The target was a zinc-binding protein from an Armatimonadota bacterium.

Target sequence: MASESWQGDFKVAVLPCNGIGRLSSTICRQASLWLAKLRAGQVVMLSACALAVKEEDEMALFERHPLFIMDACHPHCASVLAKELGKEPAASLYVPDVAGEVKIPLAGEKRRGLRKRGMELTEVVAEKAAAEVDRILADEMLSTL

Starting minibinder sequence: NHVVTYSFNLGNFSTKITFEGDRVTIIIEFDDGTKFVFHFDKDDDIDYILDKIEVKLEADKVDVSILLLGIKIVLDHHKKHH

Backbone model:
Amino acid sequence: MASESWQGDFKVAVLPCNGIGRLSSTICRQASLWLAKLRAGQVVMLSACALAVKEEDEMALFERHPLFIMDACHPHCASVLAKELGKEPAASLYVPDVAGEVKIPLAGEKRRGLRKRGMELTEVVAEKAAAEVDRILADEMLSTL
Amino acid sequence: NHVVTYSFNLGNFSTKITFEGDRVTIIIEFDDGTKFVFHFDKDDDIDYILDKIEVKLEADKVDVSILLLGIKIVLDHHKKHH
Repeated sequence: MASESWQGDFKVAVLPCNGIGRLSSTICRQASLWLAKLRAGQVVMLSACALAVKEEDEMALFERHPLFIMDACHPHCASVLAKELGKEPAASLYVPDVAGEVKIPLAGEKRRGLRKRGMELTEVVAEKAAAEVDRILADEMLSTL
Repeated sequence: NHVVTYSFNLGNFSTKITFEGDRVTIIIEFDDGTKFVFHFDKDDDIDYILDKIEVKLEADKVDVSILLLGIKIVLDHHKKHH
């Protein structure tokens, strides 16, 4: 009996901004945690700190998988780190751009604890991020068949 | 009979597509353990296959667009190369 099989067990490495200095940083971090729940088993969440010191296991994950960046501040620190480590991301998301598109009012929102509108934006960011992860995975599937 | 099997994870579901002779079996398993099994003929139109799956799954209120894309990719690939 002849048989052949193909397995497409792809993952996406997600590198989020870990900052605490701005409201958008809090939203980005919370959205990345939500993304990890929305796509459990398909995303590998990277630590910027572990990458900065080139921790062996984290570098292996960073190098092995297509990279998705989630940035929250104008300096684009996650993107800068990826560039310093020599890897181009498959896609990037910038939280302020999403905030500008959806026009959720954020007056009164605090970076140390999100309220209703901050949680709403977090959900939108997480769902847009999940859509990007899906697209990256589908592209990987197409290229490896 | 030659058996060809494709397995992949996309959009929080596990999908397995098996071609055996004229038979196509598509198994879709969601994270909560919900499982759907579909049987088709290798000559069934791909759009027909995708429509039947979409109708069946729509009752679960799950966005199945990425699932259908993944299945389409495999069906297109198999038809081209087999």

All structures and outcomes here were computed from models of the interface, not measured.

The first candidate, Asn1Gln/Val3Thr, altered the binder's N-terminus. Asn1 grazed target Met1 and Ala2, while Val3, in the first strand, made backbone hydrogen bonds with target Ala2 and Glu4. Predicted binding held steady, and the starting design remained the template. Both new residues kept those contacts, probably because backbone pairing works equally well with valine and the similarly shaped threonine.

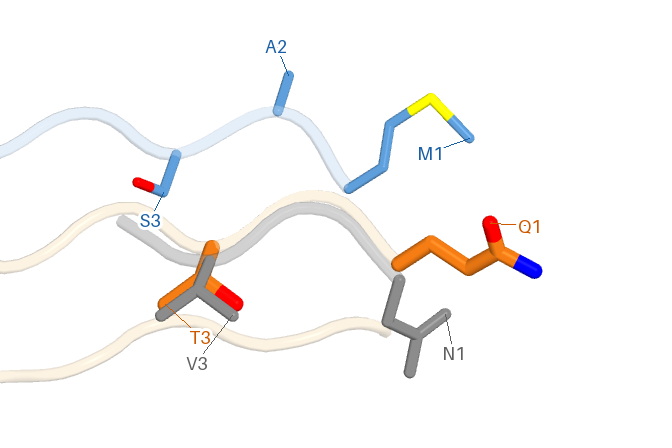
Asn1Gln/Val3Thr beside target Met1, Ala2 and Ser3, with old side chains in gray, new ones in orange and target residues in blue. Dashes in these pictures mark polar contacts in a single prediction; the text goes by what most predictions agree on, which may be fewer bonds.

Ile73Val shortened a side chain in the binder's second helix that rested against target Met141 and Leu142. Following this swap, the modelled complex was less stable, and the template stood. Valine still reached both residues, and some contacts rearranged elsewhere, but with one carbon fewer it probably covered this hydrophobic part of the target helix less fully.

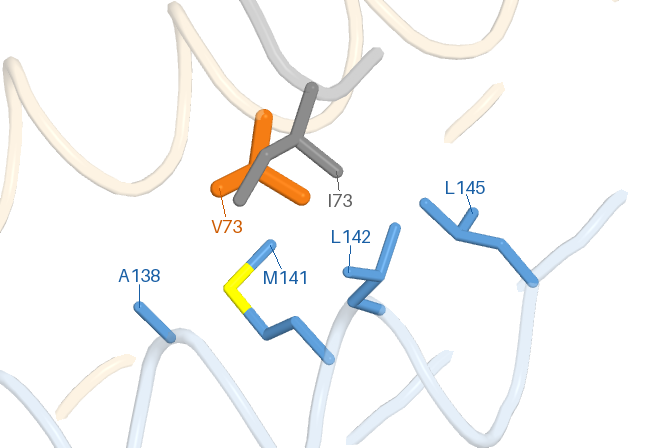
Ile73Val with target Ala138, Met141, Leu142 and Leu145.

Gly70Met added a side chain one turn earlier in the same binder helix, where glycine had only brushed target Met141. This form of the binder was predicted to grip the target more tightly and became the template. Met70 lay against target Phe10 and Met141, and binder Phe8 also reached Phe10. Binder Asn9 gained backbone pairing with target Gly8 while losing a hydrogen bond to target Gln42. The flexible, nonpolar methionine likely filled a space that glycine had left empty.

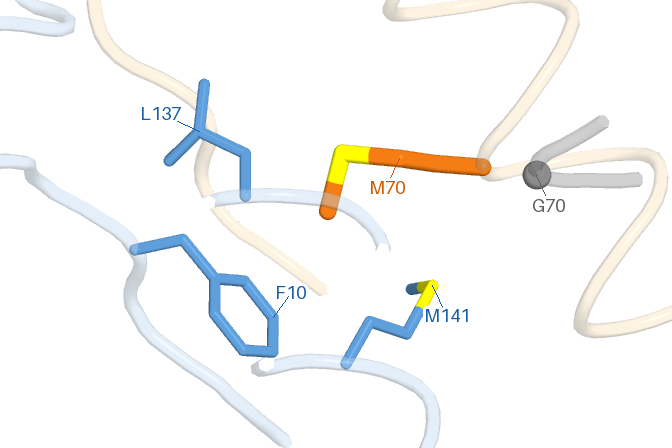
Gly70Met with target Phe10, Leu137 and Met141.

Ser7Glu put an acid in the binder's first strand, where serine paired through its backbone with target Trp6 and Gly8 and touched Gln7. The variant showed no change in computed affinity and was not kept. Glutamate made the same contacts, suggesting that the backbone mattered more here than the side chain.

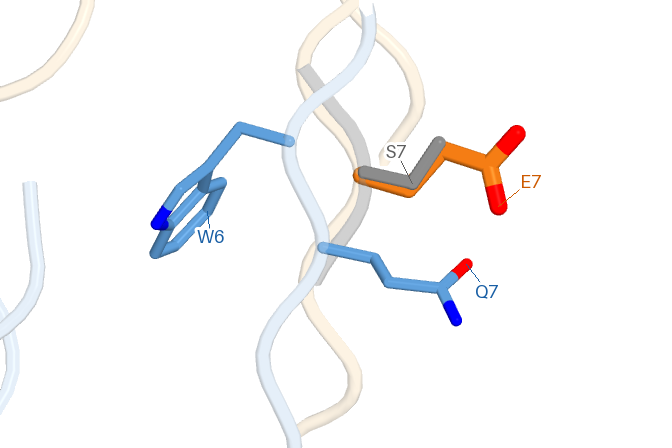
Ser7Glu with target Trp6 and Gln7.

Gly11Arg replaced a binder loop residue that lightly touched target Gly41. Predicted binding deteriorated against the template, which was retained. The binder shifted, and Arg11 formed a salt bridge with target Asp134 but also pressed against the positively charged target Arg39. Binder Phe8 lost target Phe10, and binder Asn9 lost its pairing with target Gly8. Charge repulsion, or the loss of glycine's backbone freedom, may have outweighed the salt bridge.

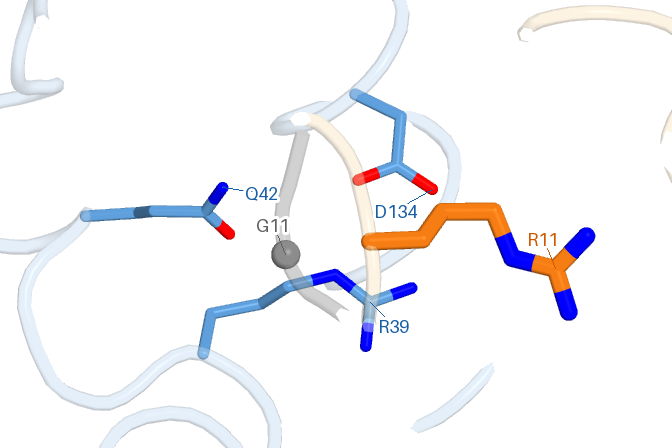
Gly11Arg with target Arg39, Gln42 and Asp134, the old binder overlaid on the new pose.

Leu10Trp/Ile73Val enlarged a first-strand leucine that contacted target Gln42 and Leu137, and trimmed the helix isoleucine lying against target Ala138, Met141 and Leu142. Following these swaps, the modelled complex was far less stable, and both were dropped. Trp10 kept Gln42 but lost Leu137, Val73 lost Ala138, and binder Asn9 no longer paired with the backbone of target Phe10. The bulky indole may have disturbed the end of the strand, though Ile73Val had already been costly alone and probably contributed.

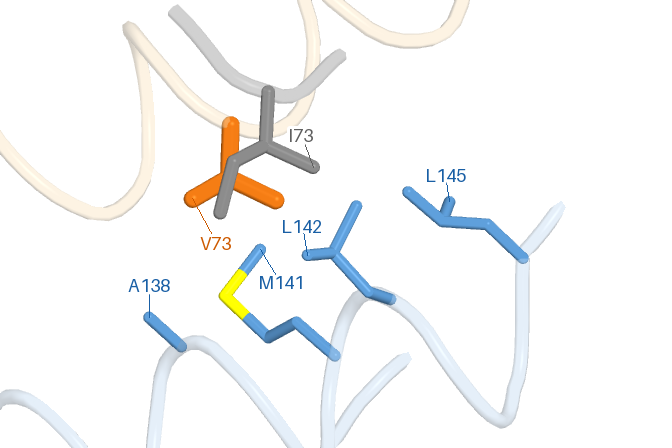
The Ile73Val swap of this pair, with target Ala138, Met141, Leu142 and Leu145.

Thr15Val/Met70Phe changed a second-strand threonine that had no lasting target contact, along with the methionine touching target Phe10 and Met141. This form was predicted to hold the target less tightly and was set aside. Val15 stayed out of the interface, while Phe70 kept both partners and added target Leu137. The contacts did not explain the loss; a rigid ring may have fitted less comfortably, or Val15 may have affected the binder's own fold.

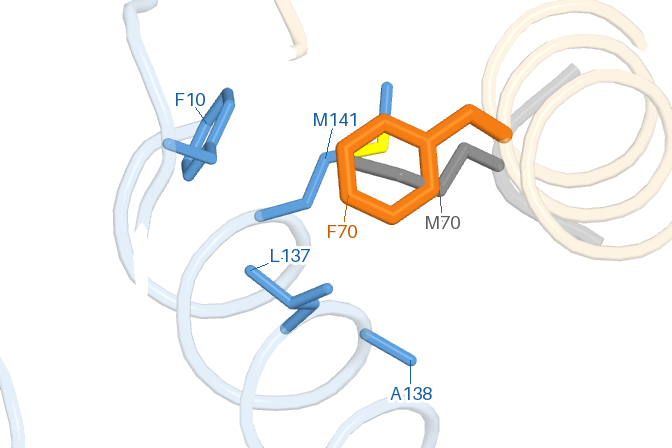
Met70Phe with target Phe10, Leu137, Ala138 and Met141.

Asn1Ser shortened the binder's first residue, which skimmed target Met1 and Ala2. Computed affinity was essentially unchanged, and the template stayed as it was. Serine made the same faint contacts, as glutamine had, so this terminal side chain appeared to contribute little.

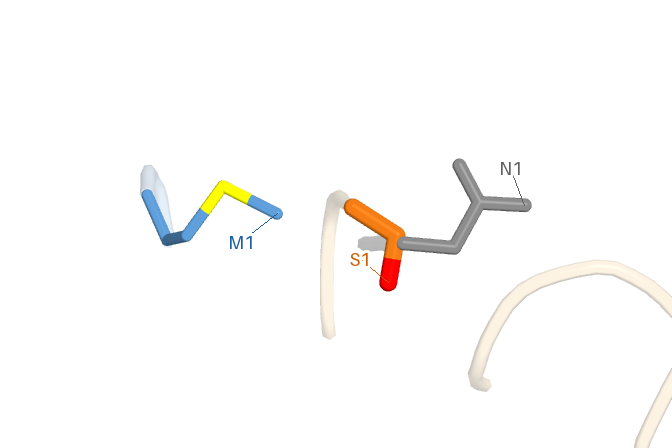
Asn1Ser with target Met1.

Phe8Lys exchanged a first-strand aromatic ring, seated among target Trp6, Phe10 and Met141, for a charged chain. Predicted binding deteriorated sharply, and the template kept phenylalanine. The binder could no longer be placed reliably on the target, so no new contacts could be read. The ring had bridged the target's strand and helix, and lysine presumably both removed that anchor and brought a charge into nonpolar surroundings.

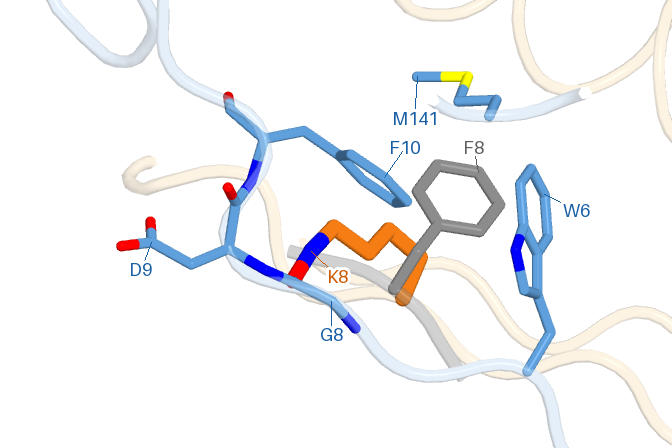
Phe8Lys with target Trp6, Gly8, Asp9, Phe10 and Met141.

Met70Ile/Ile73Met made two binder helix residues trade places. Met70 had touched target Phe10 and Met141, and Ile73 target Ala138, Met141 and Leu142. After the exchange, the modelled complex was much less stable, and neither swap was kept. Met73 preserved its position's contacts, but Ile70 reached only Met141, and binder Asn9 lost its backbone pairing with target Phe10. The shorter, branched isoleucine probably could not span the gap to Phe10, although the two swaps were not tested separately.

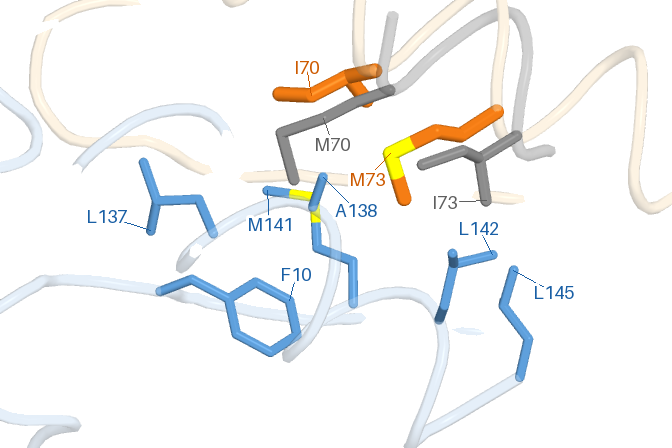
Met70Ile/Ile73Met with target Phe10, Leu137, Ala138, Met141, Leu142 and Leu145.

Ile66Leu moved the branch point of a second-helix side chain that leaned on target Asp134 and Leu137. This form was expected to grip the target about as tightly, and it did not replace the template. Leu66 kept both partners and added target Gln42, while binder His82 gained a hydrogen bond to target Glu4. The additions brought no clear benefit, and the site seemed to accept either isomer.

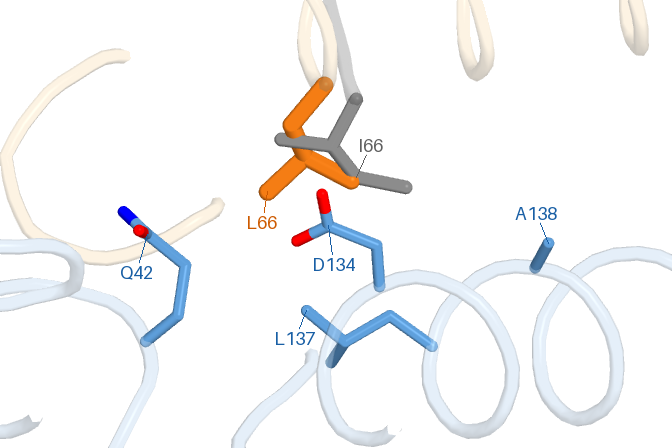
Ile66Leu with target Gln42, Asp134, Leu137 and Ala138.

Thr5Val/Ile66Thr changed a first-strand threonine whose backbone paired with target Glu4 and Trp6, together with the isoleucine against target Asp134 and Leu137. The variant showed a loss in computed affinity and was dropped. Val5 kept the pairing and also touched target Ser5, whereas Thr66 hydrogen-bonded to Asp134 and lost Leu137. With the strand intact, reduced nonpolar contact at position 66 was the likelier cause, though it was not isolated.

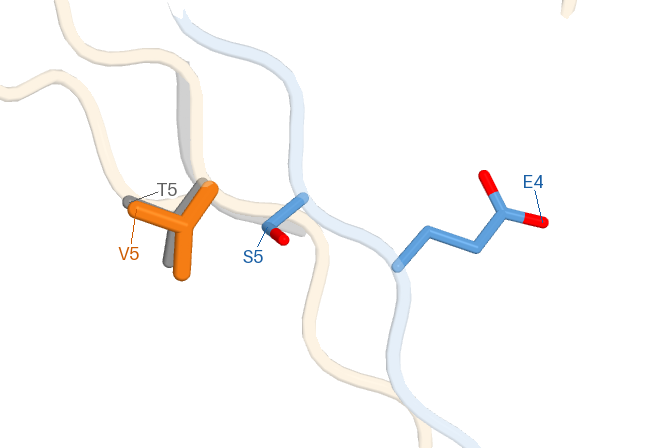
Thr5Val with target Glu4 and Ser5.

Gly11Lys/Met70Ala placed a positive charge at the binder loop glycine near target Gly41 and cut back the methionine that met target Phe10 and Met141. Predicted binding fell far below that of the template, which stood. Lys11 lay against target Arg39 and Asp134, and Ala70 touched only Met141. Binder Phe8 also lost Phe10, and binder Asn9 lost its pairing with target Gly8. The candidate probably combined a loop disturbance like that of Gly11Arg with a reopened gap beside Phe10.

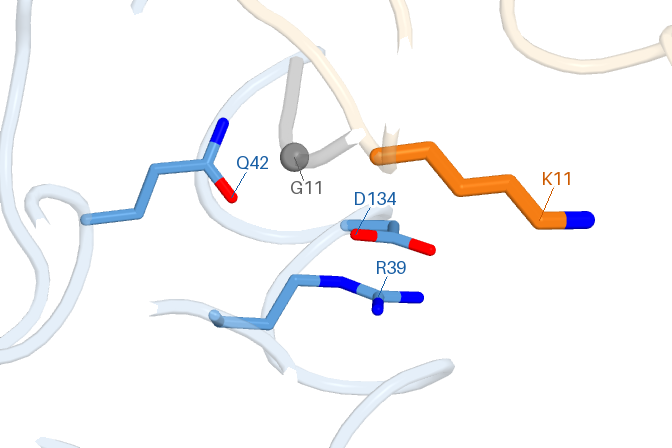
Gly11Lys with target Arg39, Gln42 and Asp134, the old binder overlaid on the new pose.

Ile66Leu/His77Asn altered two well-separated sites on the binder's second helix, where Ile66 met target Asp134 and Leu137 and His77 rested on target Leu145. Following the swaps, the modelled complex was less stable, and neither was carried forward. Both new residues kept those partners. Because Ile66Leu alone had been neutral, His77Asn was the probable cause, perhaps because a small amide covered Leu145 less well than a ring.

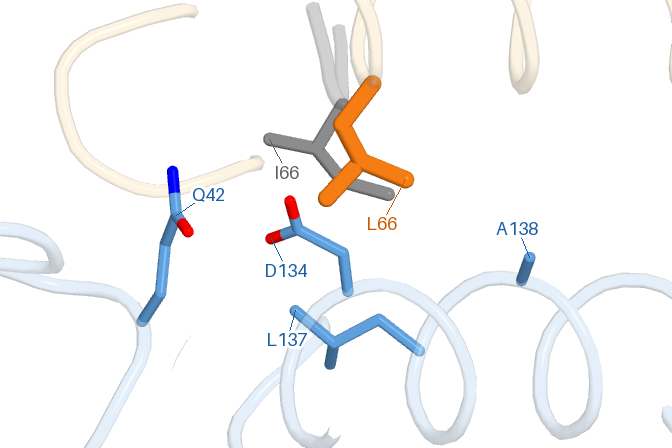
The Ile66Leu swap of this pair, with target Gln42, Asp134, Leu137 and Ala138.

His2Tyr replaced a first-strand histidine that touched target Ala2 and Glu4 and hydrogen-bonded to the latter. This form was predicted to hold the target about as tightly, leaving the template unchanged. Tyr2 only grazed Ala2, so the lost bond to Glu4, near the edge of the interface, had apparently been worth little.

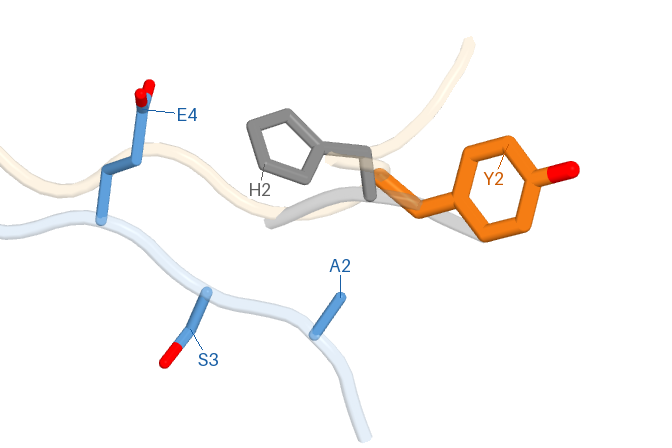
His2Tyr with target Ala2, Ser3 and Glu4.

Asp60Leu/Val74Ile removed a charge from the binder's first helix, at a site with no persistent target contact, and lengthened a second-helix valine touching target Met141. The variant showed a gain in computed affinity and became the template. Leu60 stayed out of the interface, Ile74 still met Met141, and binder Phe8 added contact with target Gly8. Isoleucine may have fitted more snugly, or leucine, which favors helices more than aspartate does, may have steadied the binder; neither could be credited alone.

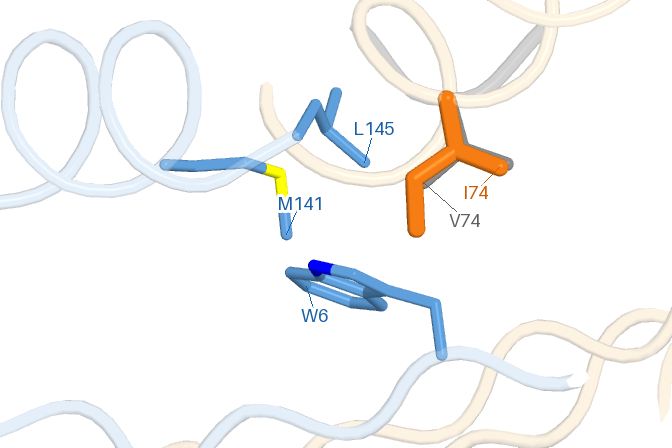
Val74Ile with target Trp6, Met141 and Leu145.

The best design overall was this last template, Asp60Leu/Gly70Met/Val74Ile. It was predicted to bind far better than the starting design, with a confidently modelled interface.

Final sequence: NHVVTYSFNLGNFSTKITFEGDRVTIIIEFDDGTKFVFHFDKDDDIDYILDKIEVKLEALKVDVSILLLMIKIILDHHKKHH

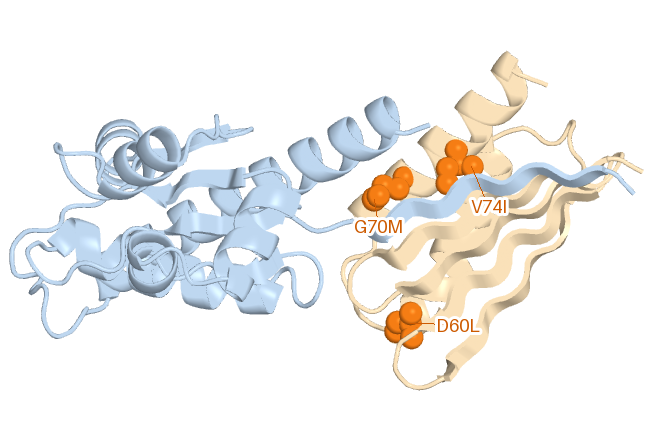
The final complex, with the target in pale blue, the binder in pale orange and the side chains of Asp60Leu/Gly70Met/Val74Ile as orange spheres.

The predictions favored a binder that paired a strand with the target's N-terminal strand and laid a nonpolar helix face against the target helix spanning Asp134 to Leu142. Binder positions 3, 5, 7 and 9 supplied the backbone hydrogen bonds, running from target Ala2 to Phe10. The side chains tried at binder positions 1, 2, 3 and 7 made little difference.

At the core, the models favored aromatic Phe8 among target Trp6, Phe10 and Met141, long and flexible Met70 reaching target Phe10, and isoleucine over valine at position 73 against target Met141 and Leu142. Around these, the preferred binder had Leu10 and either isoleucine or leucine at 66 against target Leu137, Ile74 against target Met141, and the ring of His77 on target Leu145. Binder Asp63 also formed a salt bridge with target Arg39 in the final model, though its value was never tested.

The predictions argued against lysine at binder position 8, a long basic residue at 11 beside target Arg39, and a smaller side chain at 73. Trp10, Thr66, Asn77, Met73 and alanine, isoleucine or phenylalanine at 70 were also disfavored in the binder, with less certainty because each came with a second swap. Close nonpolar fit around target Phe10 and Met141 appeared to matter more for predicted affinity than added polar contacts at the rim.